Side-chain swaps in a nanobody against a YqaJ viral recombinase domain-containing protein

The target is a YqaJ viral recombinase domain-containing protein: MFSASLDGYNEKTNTLLEIKCPYVDENNNISSTWNGFFSHQEVPLNYGAQVQCQLYCSQAQFAYFLVYFRDTNYHLVRIYQDNNFINQMITDSKKYLELLHNAKQKLF

Starting nanobody, numbered sequentially along its chain: QVQLVESGGALVQPGGSLRLSCAASGFTSAPSFARWYRQAPGKEREWVAGMLISSGVKSYEDSVKGRFTISRDDARNTVYLQMNSLKPEDTAVYYCNVQSLRNYWGQGTQVTVSS

Folding the sequences together gives this model.
């Protein structure tokens, strides 16, 4: 089975859709990337961070995170904007730009 | 009332094998996940293996991958953990977890690997 990911936006409901089709081998085993999902339905960190950036940029209400594991069975998780994560991302970006500005001023 | 009863824990020598069972009853909603956790003395409970009930897709903690196999018997509503090539580090109380609308836990079964 081949893994794929799709993004979508529904303007009538102001929601995002993220679809994952992780590879499952012939023995029904899956990558350890998904261990958190199997242990406590945690969306893998890298995919969660990508969705947070998309939520911030689109201002959508939330994203549906839909996962297909082999056949037609799926799992649906709703991901809401995480203001703490978003604020930290913005703060880190601003700190970086301030460091560049201060360095340029010291050269002149 | 949902009940999970683990069995099969025993004292075994290193390199040995054990099969744990988790008999489930009382579910009114179809379960989605079956899992095994373990807790060694003085340590946090850690996830060992998990299975999507609908598809049979399985996931394992890295240290047990290749040695442990999670499985299920639908007719008996029983989840198993086949443990092979057991090591002293596998010594723990093993807990069954089944998720439907919420998480349900068994009381645990002791596995001891010692020479």
């Amino acid at each position: 089975m081949f893994s794929a990911s799709l993004d979508g936006y529904n303007e009538k409901t102001n929601t995002l859709l993220e679809i994952k089709c992780p590879y499952v081998d012939e023995n029904n085993n899956i990558s350890s990337t998904w261990n958190g999902f199997f242990s406590h339905q945690e969306v893998p960190l890298n995919y969660g961070a990508q969705v947070q950036c998309q939520l911030y940029c689109s201002q959508a209400q939330f994203a549906y995170f839909l996962v297909y594991f082999r056949d037609t069975n799926y799992h649906l998780v709703r991901i809401y904007q995480d203001n703490n994560f978003i604020n930290q991302m913005i703060t880190d970006s601003k700190k970086y730009l301030e460091l560049l500005h201060n360095a340029k001023q010291k050269l002149f | 009332q949902v009940q999970l009863v683990e069995s099969g824990g025993a004292l075994v020598q290193p390199g040995g094998s054990l099969r744990l069972s988790c008999a489930a009853s009382g579910f009114t909603s179809a379960p989605s996940f079956a899992r095994w956790y373990r807790q060694a003395p003085g340590k946090e409970r850690e996830w060992v293996a998990g299975m999507l009930i609908s598809s049979g897709v399985k996931s394992y903690e890295d240290s047990v991958k290749g040695r442990f196999t999670i499985s299920r018997d639908d007719a008996r509503n029983t989840v198993y953990l086949q443990m092979n090539s057991l090591k002293p580090e596998d010594t723990a109380v093993y807990y069954c977890n089944v998720q439907s609308l919420r998480n349900y836990w068994g009381q645990g079964t002791q596995v001891t690997v010692s020479s």

Every structure and effect described here is computed, not measured.

1. What happens to predicted affinity when R35S, S54N and G56L enter the binder? It falls, and the starting design remains the running best. Binder R35 in CDR1 hydrogen-bonds to the backbone of target F38 and S39, whereas S54 and G56 in CDR2 only graze the target. Serine may be too short to replace arginine, but the mutant has no reliable modelled pose to confirm this.

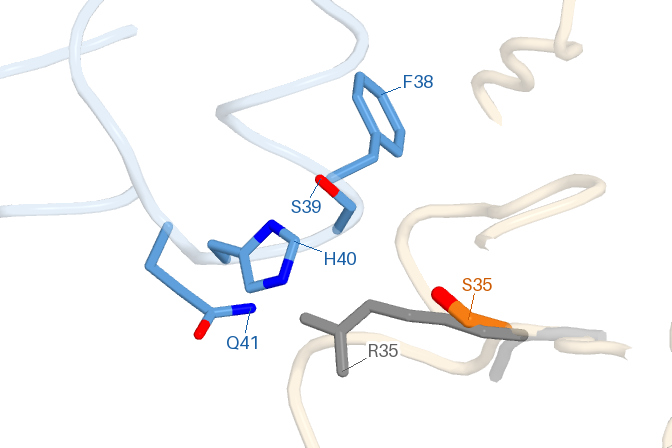
R35S beside target F38 and S39, with the old side chain gray, the new one orange and target residues blue. The close-ups each come from a single predicted structure, whose polar contacts are dashed; the text follows the consensus of the predictions, so the two can differ.

2. Is the S55Y, S59D mutant predicted to be a poorer binder than the running best? Yes, far poorer. Binder S59 lies against target F38 and hydrogen-bonds to target N35, while binder S55 makes only glancing contact. The mutant cannot be placed confidently, though a charge beside an aromatic ring could be costly.

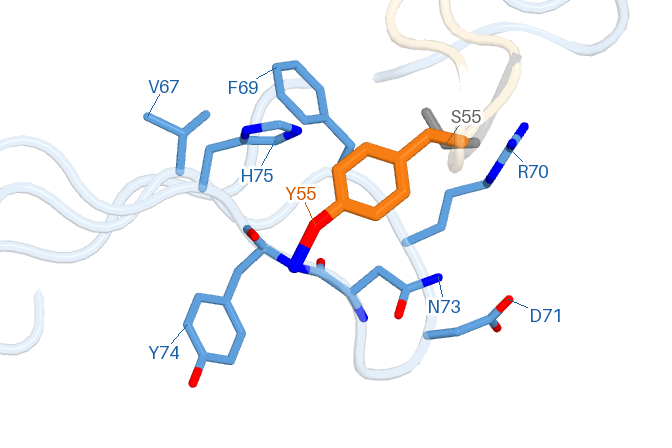
S55Y near target F69, R70, D71 and N73.

3. Is modelled complex formation favoured or disfavoured by S54N and V57L? Strongly disfavoured. Binder V57 nestles among target V24, I30, F38 and F69, and binder S54 just brushes target N73. Leucine may fit the hydrophobic patch badly, although no dependable pose shows this.

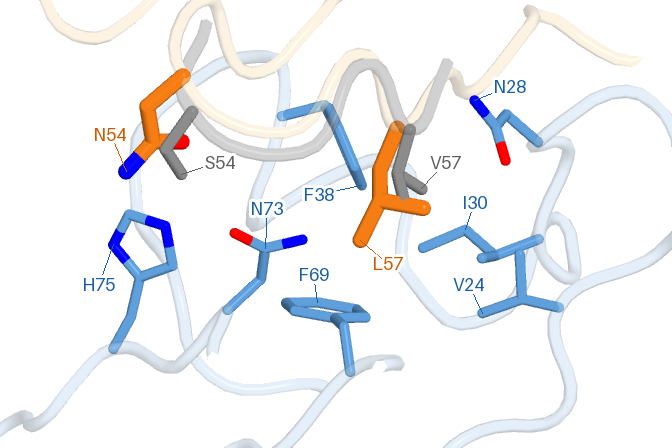
V57L and S54N with target V24, I30, F38, F69 and N73.

4. How does predicted affinity respond to R35S and S59R? It falls sharply. Both original residues touch target F38, and binder R35 also bonds to the target backbone. The new arrangement is uncertain, but shortening one side chain and greatly lengthening the other plausibly spoils the fit around that ring.

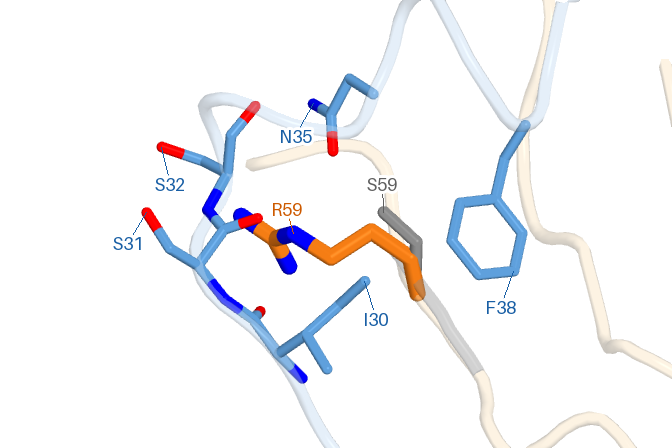
S59R beside target I30, N35 and F38.

5. Is the L52G, S59N mutant expected to bind more poorly than the running best? Yes, much more poorly. Glycine removes the side chain that binder L52 rests on target F38, F69 and H75, and asparagine adds polar bulk near target F38. Either could be responsible, and no trustworthy pose emerges.

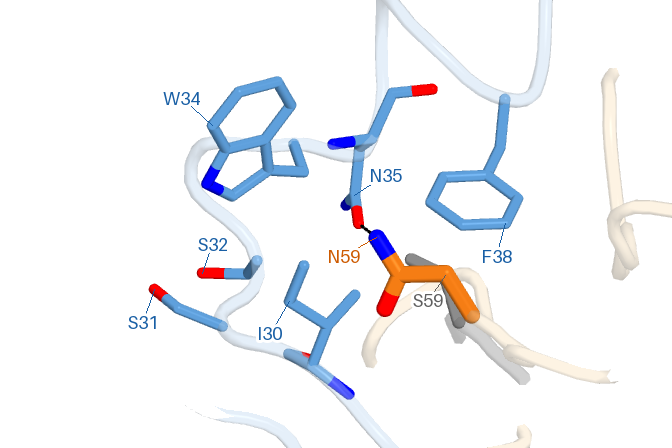
S59N beside target I30, N35 and F38.

6. Do F33W and R102G favour or disfavour the predicted complex? They favour it, and both join the running best. Binder F33 contacts target F37, F38 and Q41; tryptophan contacts F37, F38 and H75. Binder position 102 in CDR3 has no consistent contact before or after, so the broader ring is the likelier cause, though it is not tested alone.

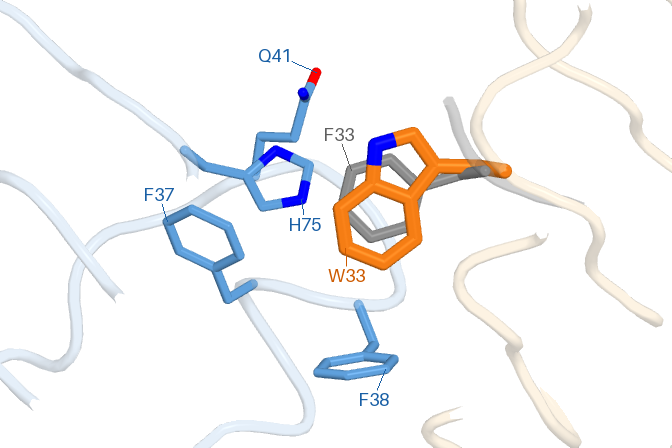
F33W among target F37, F38, Q41 and H75.

7. What do S55Y and V57I do to computed affinity? It drops steeply. Binder Y55 leans on target N73, but binder I57 trades valine's contact with target I30 for N28, and binder L52 loses target H75. The extra bulk at either site may unsettle CDR2.

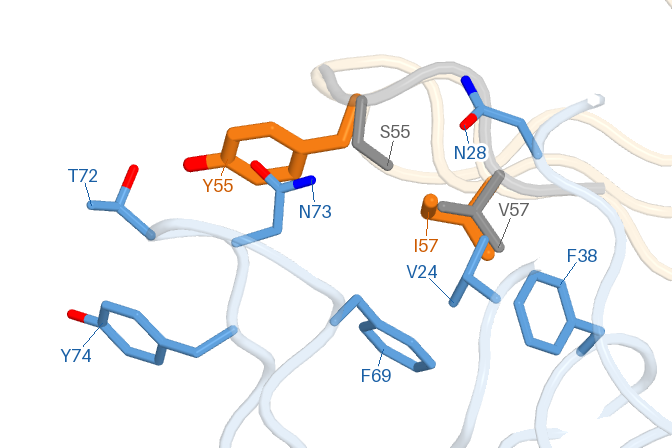
V57I and S55Y with target V24, N28, F38, F69 and N73.

8. Is the S54Y, S55N mutant a poorer predicted binder than the running best? No, it is better, and both swaps carry forward. Binder Y54 replaces serine's hydrogen bond to target N73 with packing against D71 and N73 and a hydrogen bond to H75. Binder N55 turns a marginal contact into hydrogen bonds with target D71, the backbone of F69 and, through its own backbone, R70.  Elsewhere, binder K58 gains a bond to the target N27 backbone, while binder L52 loses target H75. The richer polar network probably explains the gain.

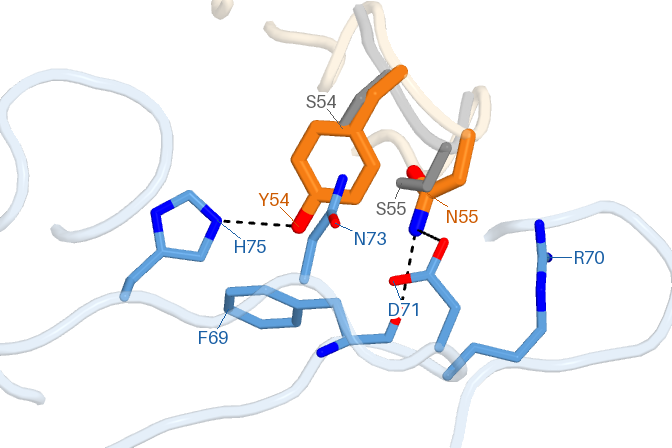
S55N and S54Y with target F69, R70, D71, N73 and H75.

9. What happens to predicted affinity with Y54F and K58T? It falls a long way, leaving no credible pose. Phenylalanine lacks the hydroxyl that tyrosine can offer target H75. Binder K58 bonds to the backbone of target N27 and pairs backbone to backbone with N28 and I30, an arrangement that branched threonine might disturb.

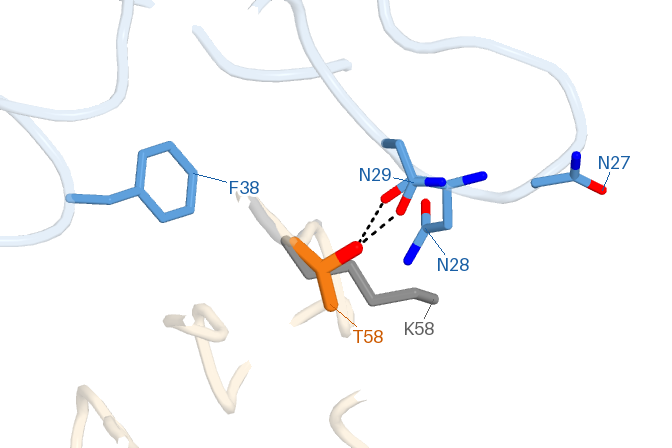
K58T beside target N27, N28 and N29.

10. Is the W33Q, K58R mutant modelled as a poorer binder than the running best? Yes, by a wide margin. Binder R58 keeps lysine's hydrogen bonds, but binder Q33 retains only target F38, giving up F37, Q41 and H75. Binder R35 also lets go of target S39. Loss of the aromatic ring looks the likelier cause.

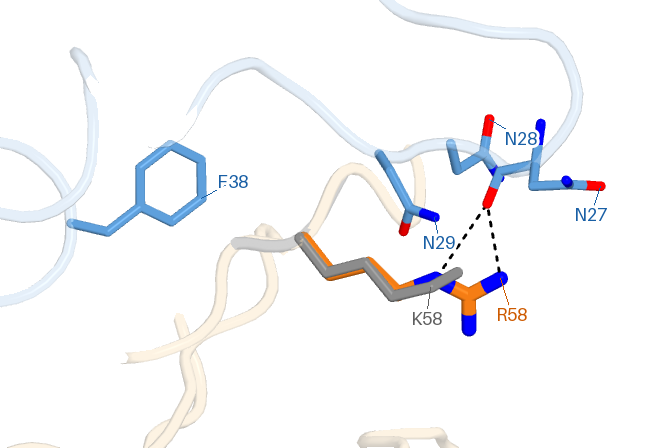
K58R beside target N27, N28 and N29.

11. Is predicted complex formation favoured or disfavoured by R35T and V57F? Heavily disfavoured. Threonine lacks arginine's reach toward the backbone of target F38 and S39, and phenylalanine may crowd target V24, I30 and F38. Without a settled pose, both explanations are inferences.

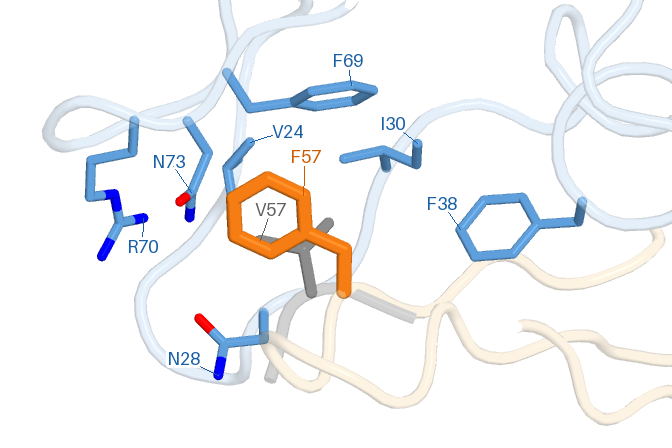
V57F among target V24, I30, F38 and F69.

12. How does computed affinity change with S29D, S32T and S59A? It rises, and all three swaps enter the running best. Binder position 29 still has no lasting contact, and binder T32 now skims target H75. Binder A59 stays against target F38 but gives up serine's hydrogen bond to target N35. That bond appears dispensable, and a small nonpolar group may suit the ring, but the contacts do not clearly explain the gain.

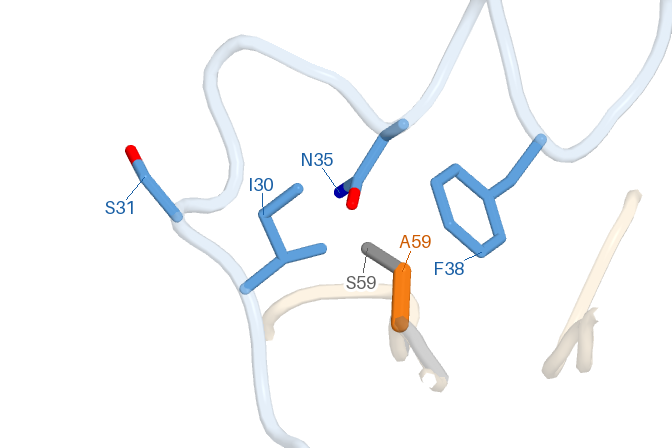
S59A beside target N35 and F38.

13. Is the W33S, R35L, Y54N mutant predicted to bind more poorly than the running best? No, it is about equivalent, and is not kept. Binder S33 and N54 leave their old partners to hydrogen-bond with target Y74 and T72 respectively, while binder L35 loses arginine's backbone bonds and merely grazes Y74. Binder L52 and N55 also pick up target T72, as binder Y37 loses target S39 and binder V57 loses target F38. The nanobody seems to shift, with new contacts perhaps offsetting the old.

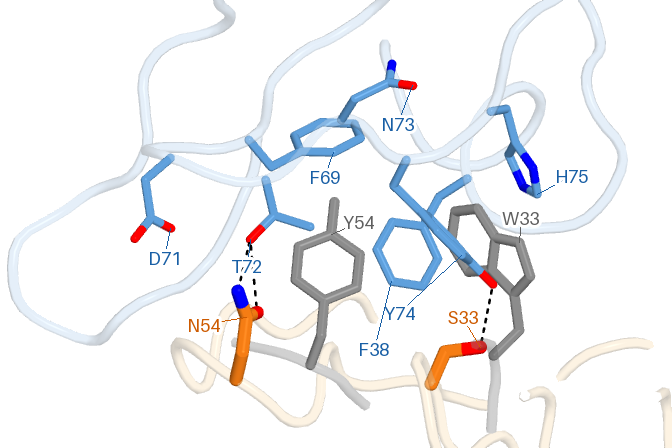
Y54N and W33S with target F38, T72, Y74 and H75.

14. Do V57I and A59L favour or disfavour the modelled complex? They strongly disfavour it. Binder V57 and A59 both sit against target F38, so enlarging them may overfill that space, though the mutant's placement is unresolved.

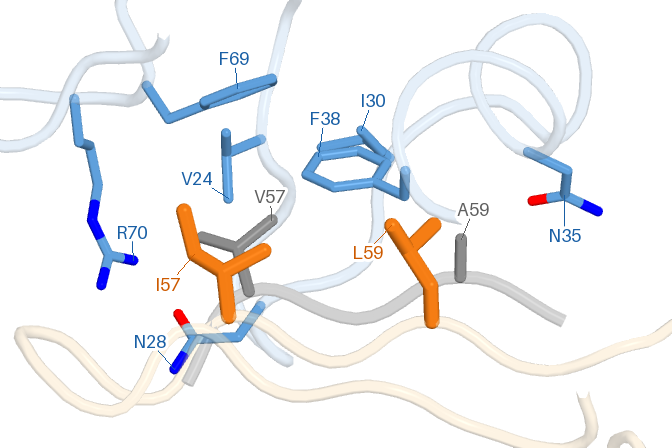
V57I and A59L with target V24, I30, N35 and F38.

15. What becomes of predicted affinity when G50I and G56R are introduced? It plunges. Binder G50 lightly touches target F38, as binder G56 does target N28. No convincing pose results; these glycines may provide clearance or backbone shapes that large residues cannot.

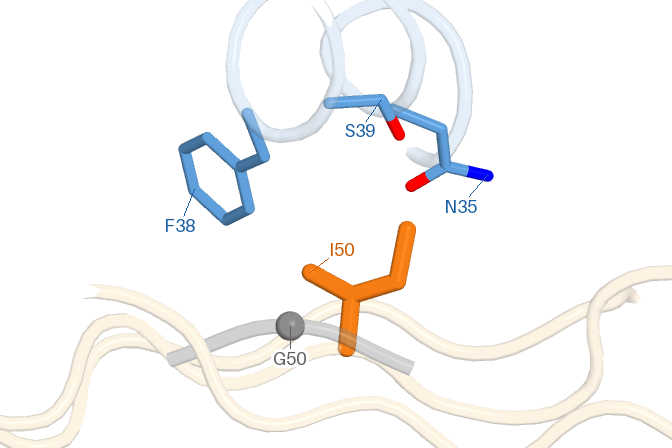
G50I near target N35, F38 and S39.

16. Is the M51I, Y54Q, V57F mutant expected to be a poorer binder than the running best? Yes, far poorer, with no clear pose. Binder M51 hardly meets target F38, so suspicion falls more on removing the ring beside target D71 and N73 and on pushing a large one toward target V24 and I30.

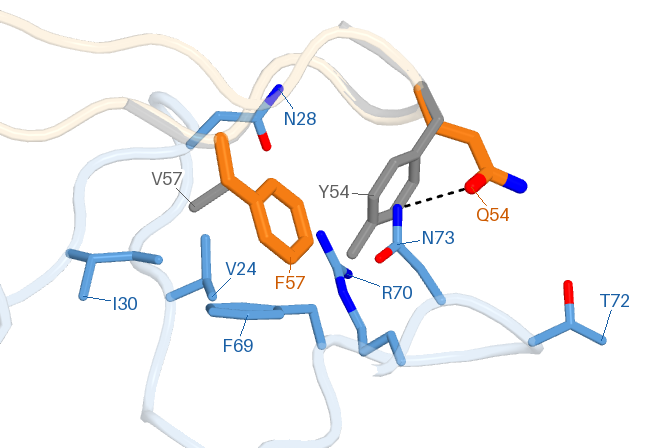
V57F and Y54Q with target V24, I30, F69 and N73.

17. Is computed complex formation favoured or disfavoured by R35D, Y54W and V57P? Greatly disfavoured. Aspartate cannot donate arginine's hydrogen bonds to the target backbone, tryptophan offers target H75 no hydroxyl, and proline may distort CDR2 beside target I30. The modelled complex is too uncertain to separate these effects.

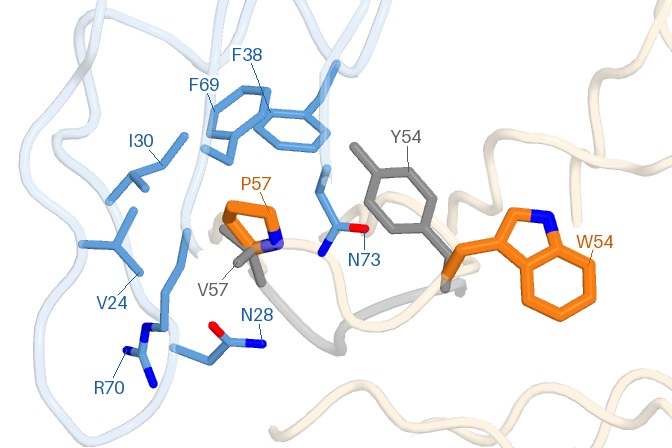
V57P and Y54W with target V24, I30, F38 and N73.

18. What happens to expected affinity with N55T and A59S? It falls sharply. Binder T55 touches target D71 but loses asparagine's hydrogen bonds, and binder Y54 loses target D71, N73 and H75. Binder S59 regains its bond to target N35 and binder L52 reaches H75, apparently too little to compensate.

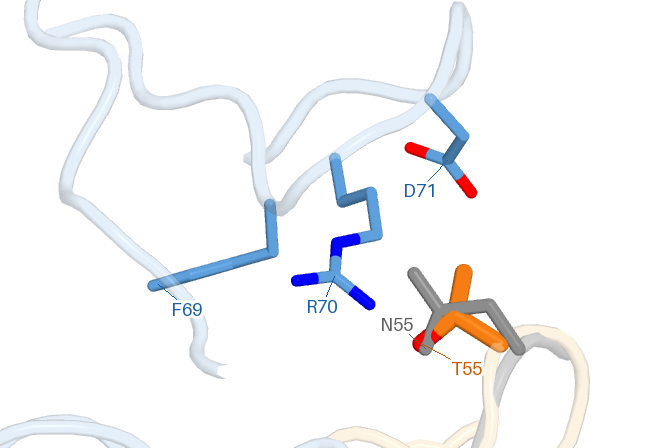
N55T beside target F69, R70 and D71.

19. Is the W33F, Y54S, A59S mutant a poorer predicted binder than the running best? Yes, it is poorer. Binder F33 keeps tryptophan's partners, and binder S59 bonds to target N35. Binder S54 bonds to target D71 but lacks tyrosine's packing and its link to H75, while the binder N55 backbone switches from target R70 to N28. Losing tyrosine may matter most, but no swap is isolated.

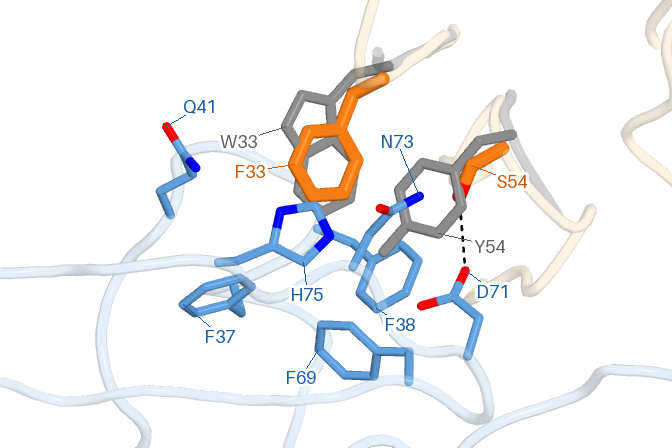
W33F and Y54S with target F37, F38, D71, N73 and H75.

The best design overall is mutant 12, carrying S29D, S32T, F33W, S54Y, S55N, S59A and R102G: QVQLVESGGALVQPGGSLRLSCAASGFTDAPTWARWYRQAPGKEREWVAGMLIYNGVKAYEDSVKGRFTISRDDARNTVYLQMNSLKPEDTAVYYCNVQSLGNYWGQGTQVTVSS

It is predicted to bind far better than the start, with moderate confidence in the modelled interface.

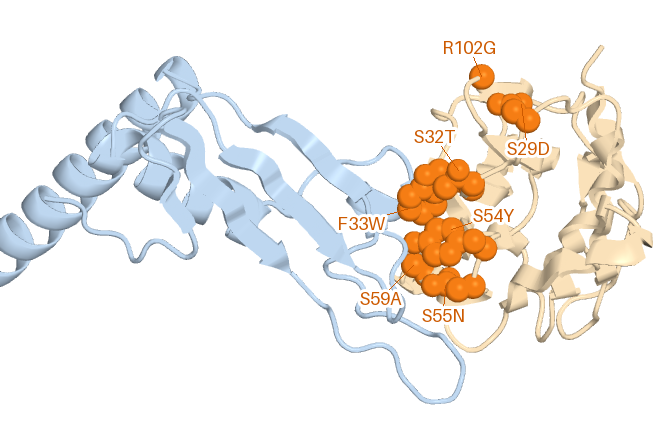
The final complex, with the target pale blue, the binder pale orange and side chains that differ from the start as orange spheres.

The predictions favour a binder that surrounds target F38 with a broad aromatic at 33, hydrophobic W47 and L52, compact V57 and small A59. Around this core, binder R35 and Y37 bond to the target backbone at S39, binder K58 pairs with the backbone of target N28 and I30, and binder Y60 and Q99 bond to target N35 and Q41 respectively. Against target F69 through H75, the favoured pair is Y54 and N55, a hydroxyl-bearing ring beside a hydrogen-bonding amide.

The predictions argue against residues larger than valine at 57, bulky or charged ones at 59, large replacements for G50 and G56, and stripping hydrogen-bonding groups from 54 and 55. Replacing R35 is tolerated only in a mutant whose contacts shift. Because every mutant combines swaps, each single-position preference remains an inference.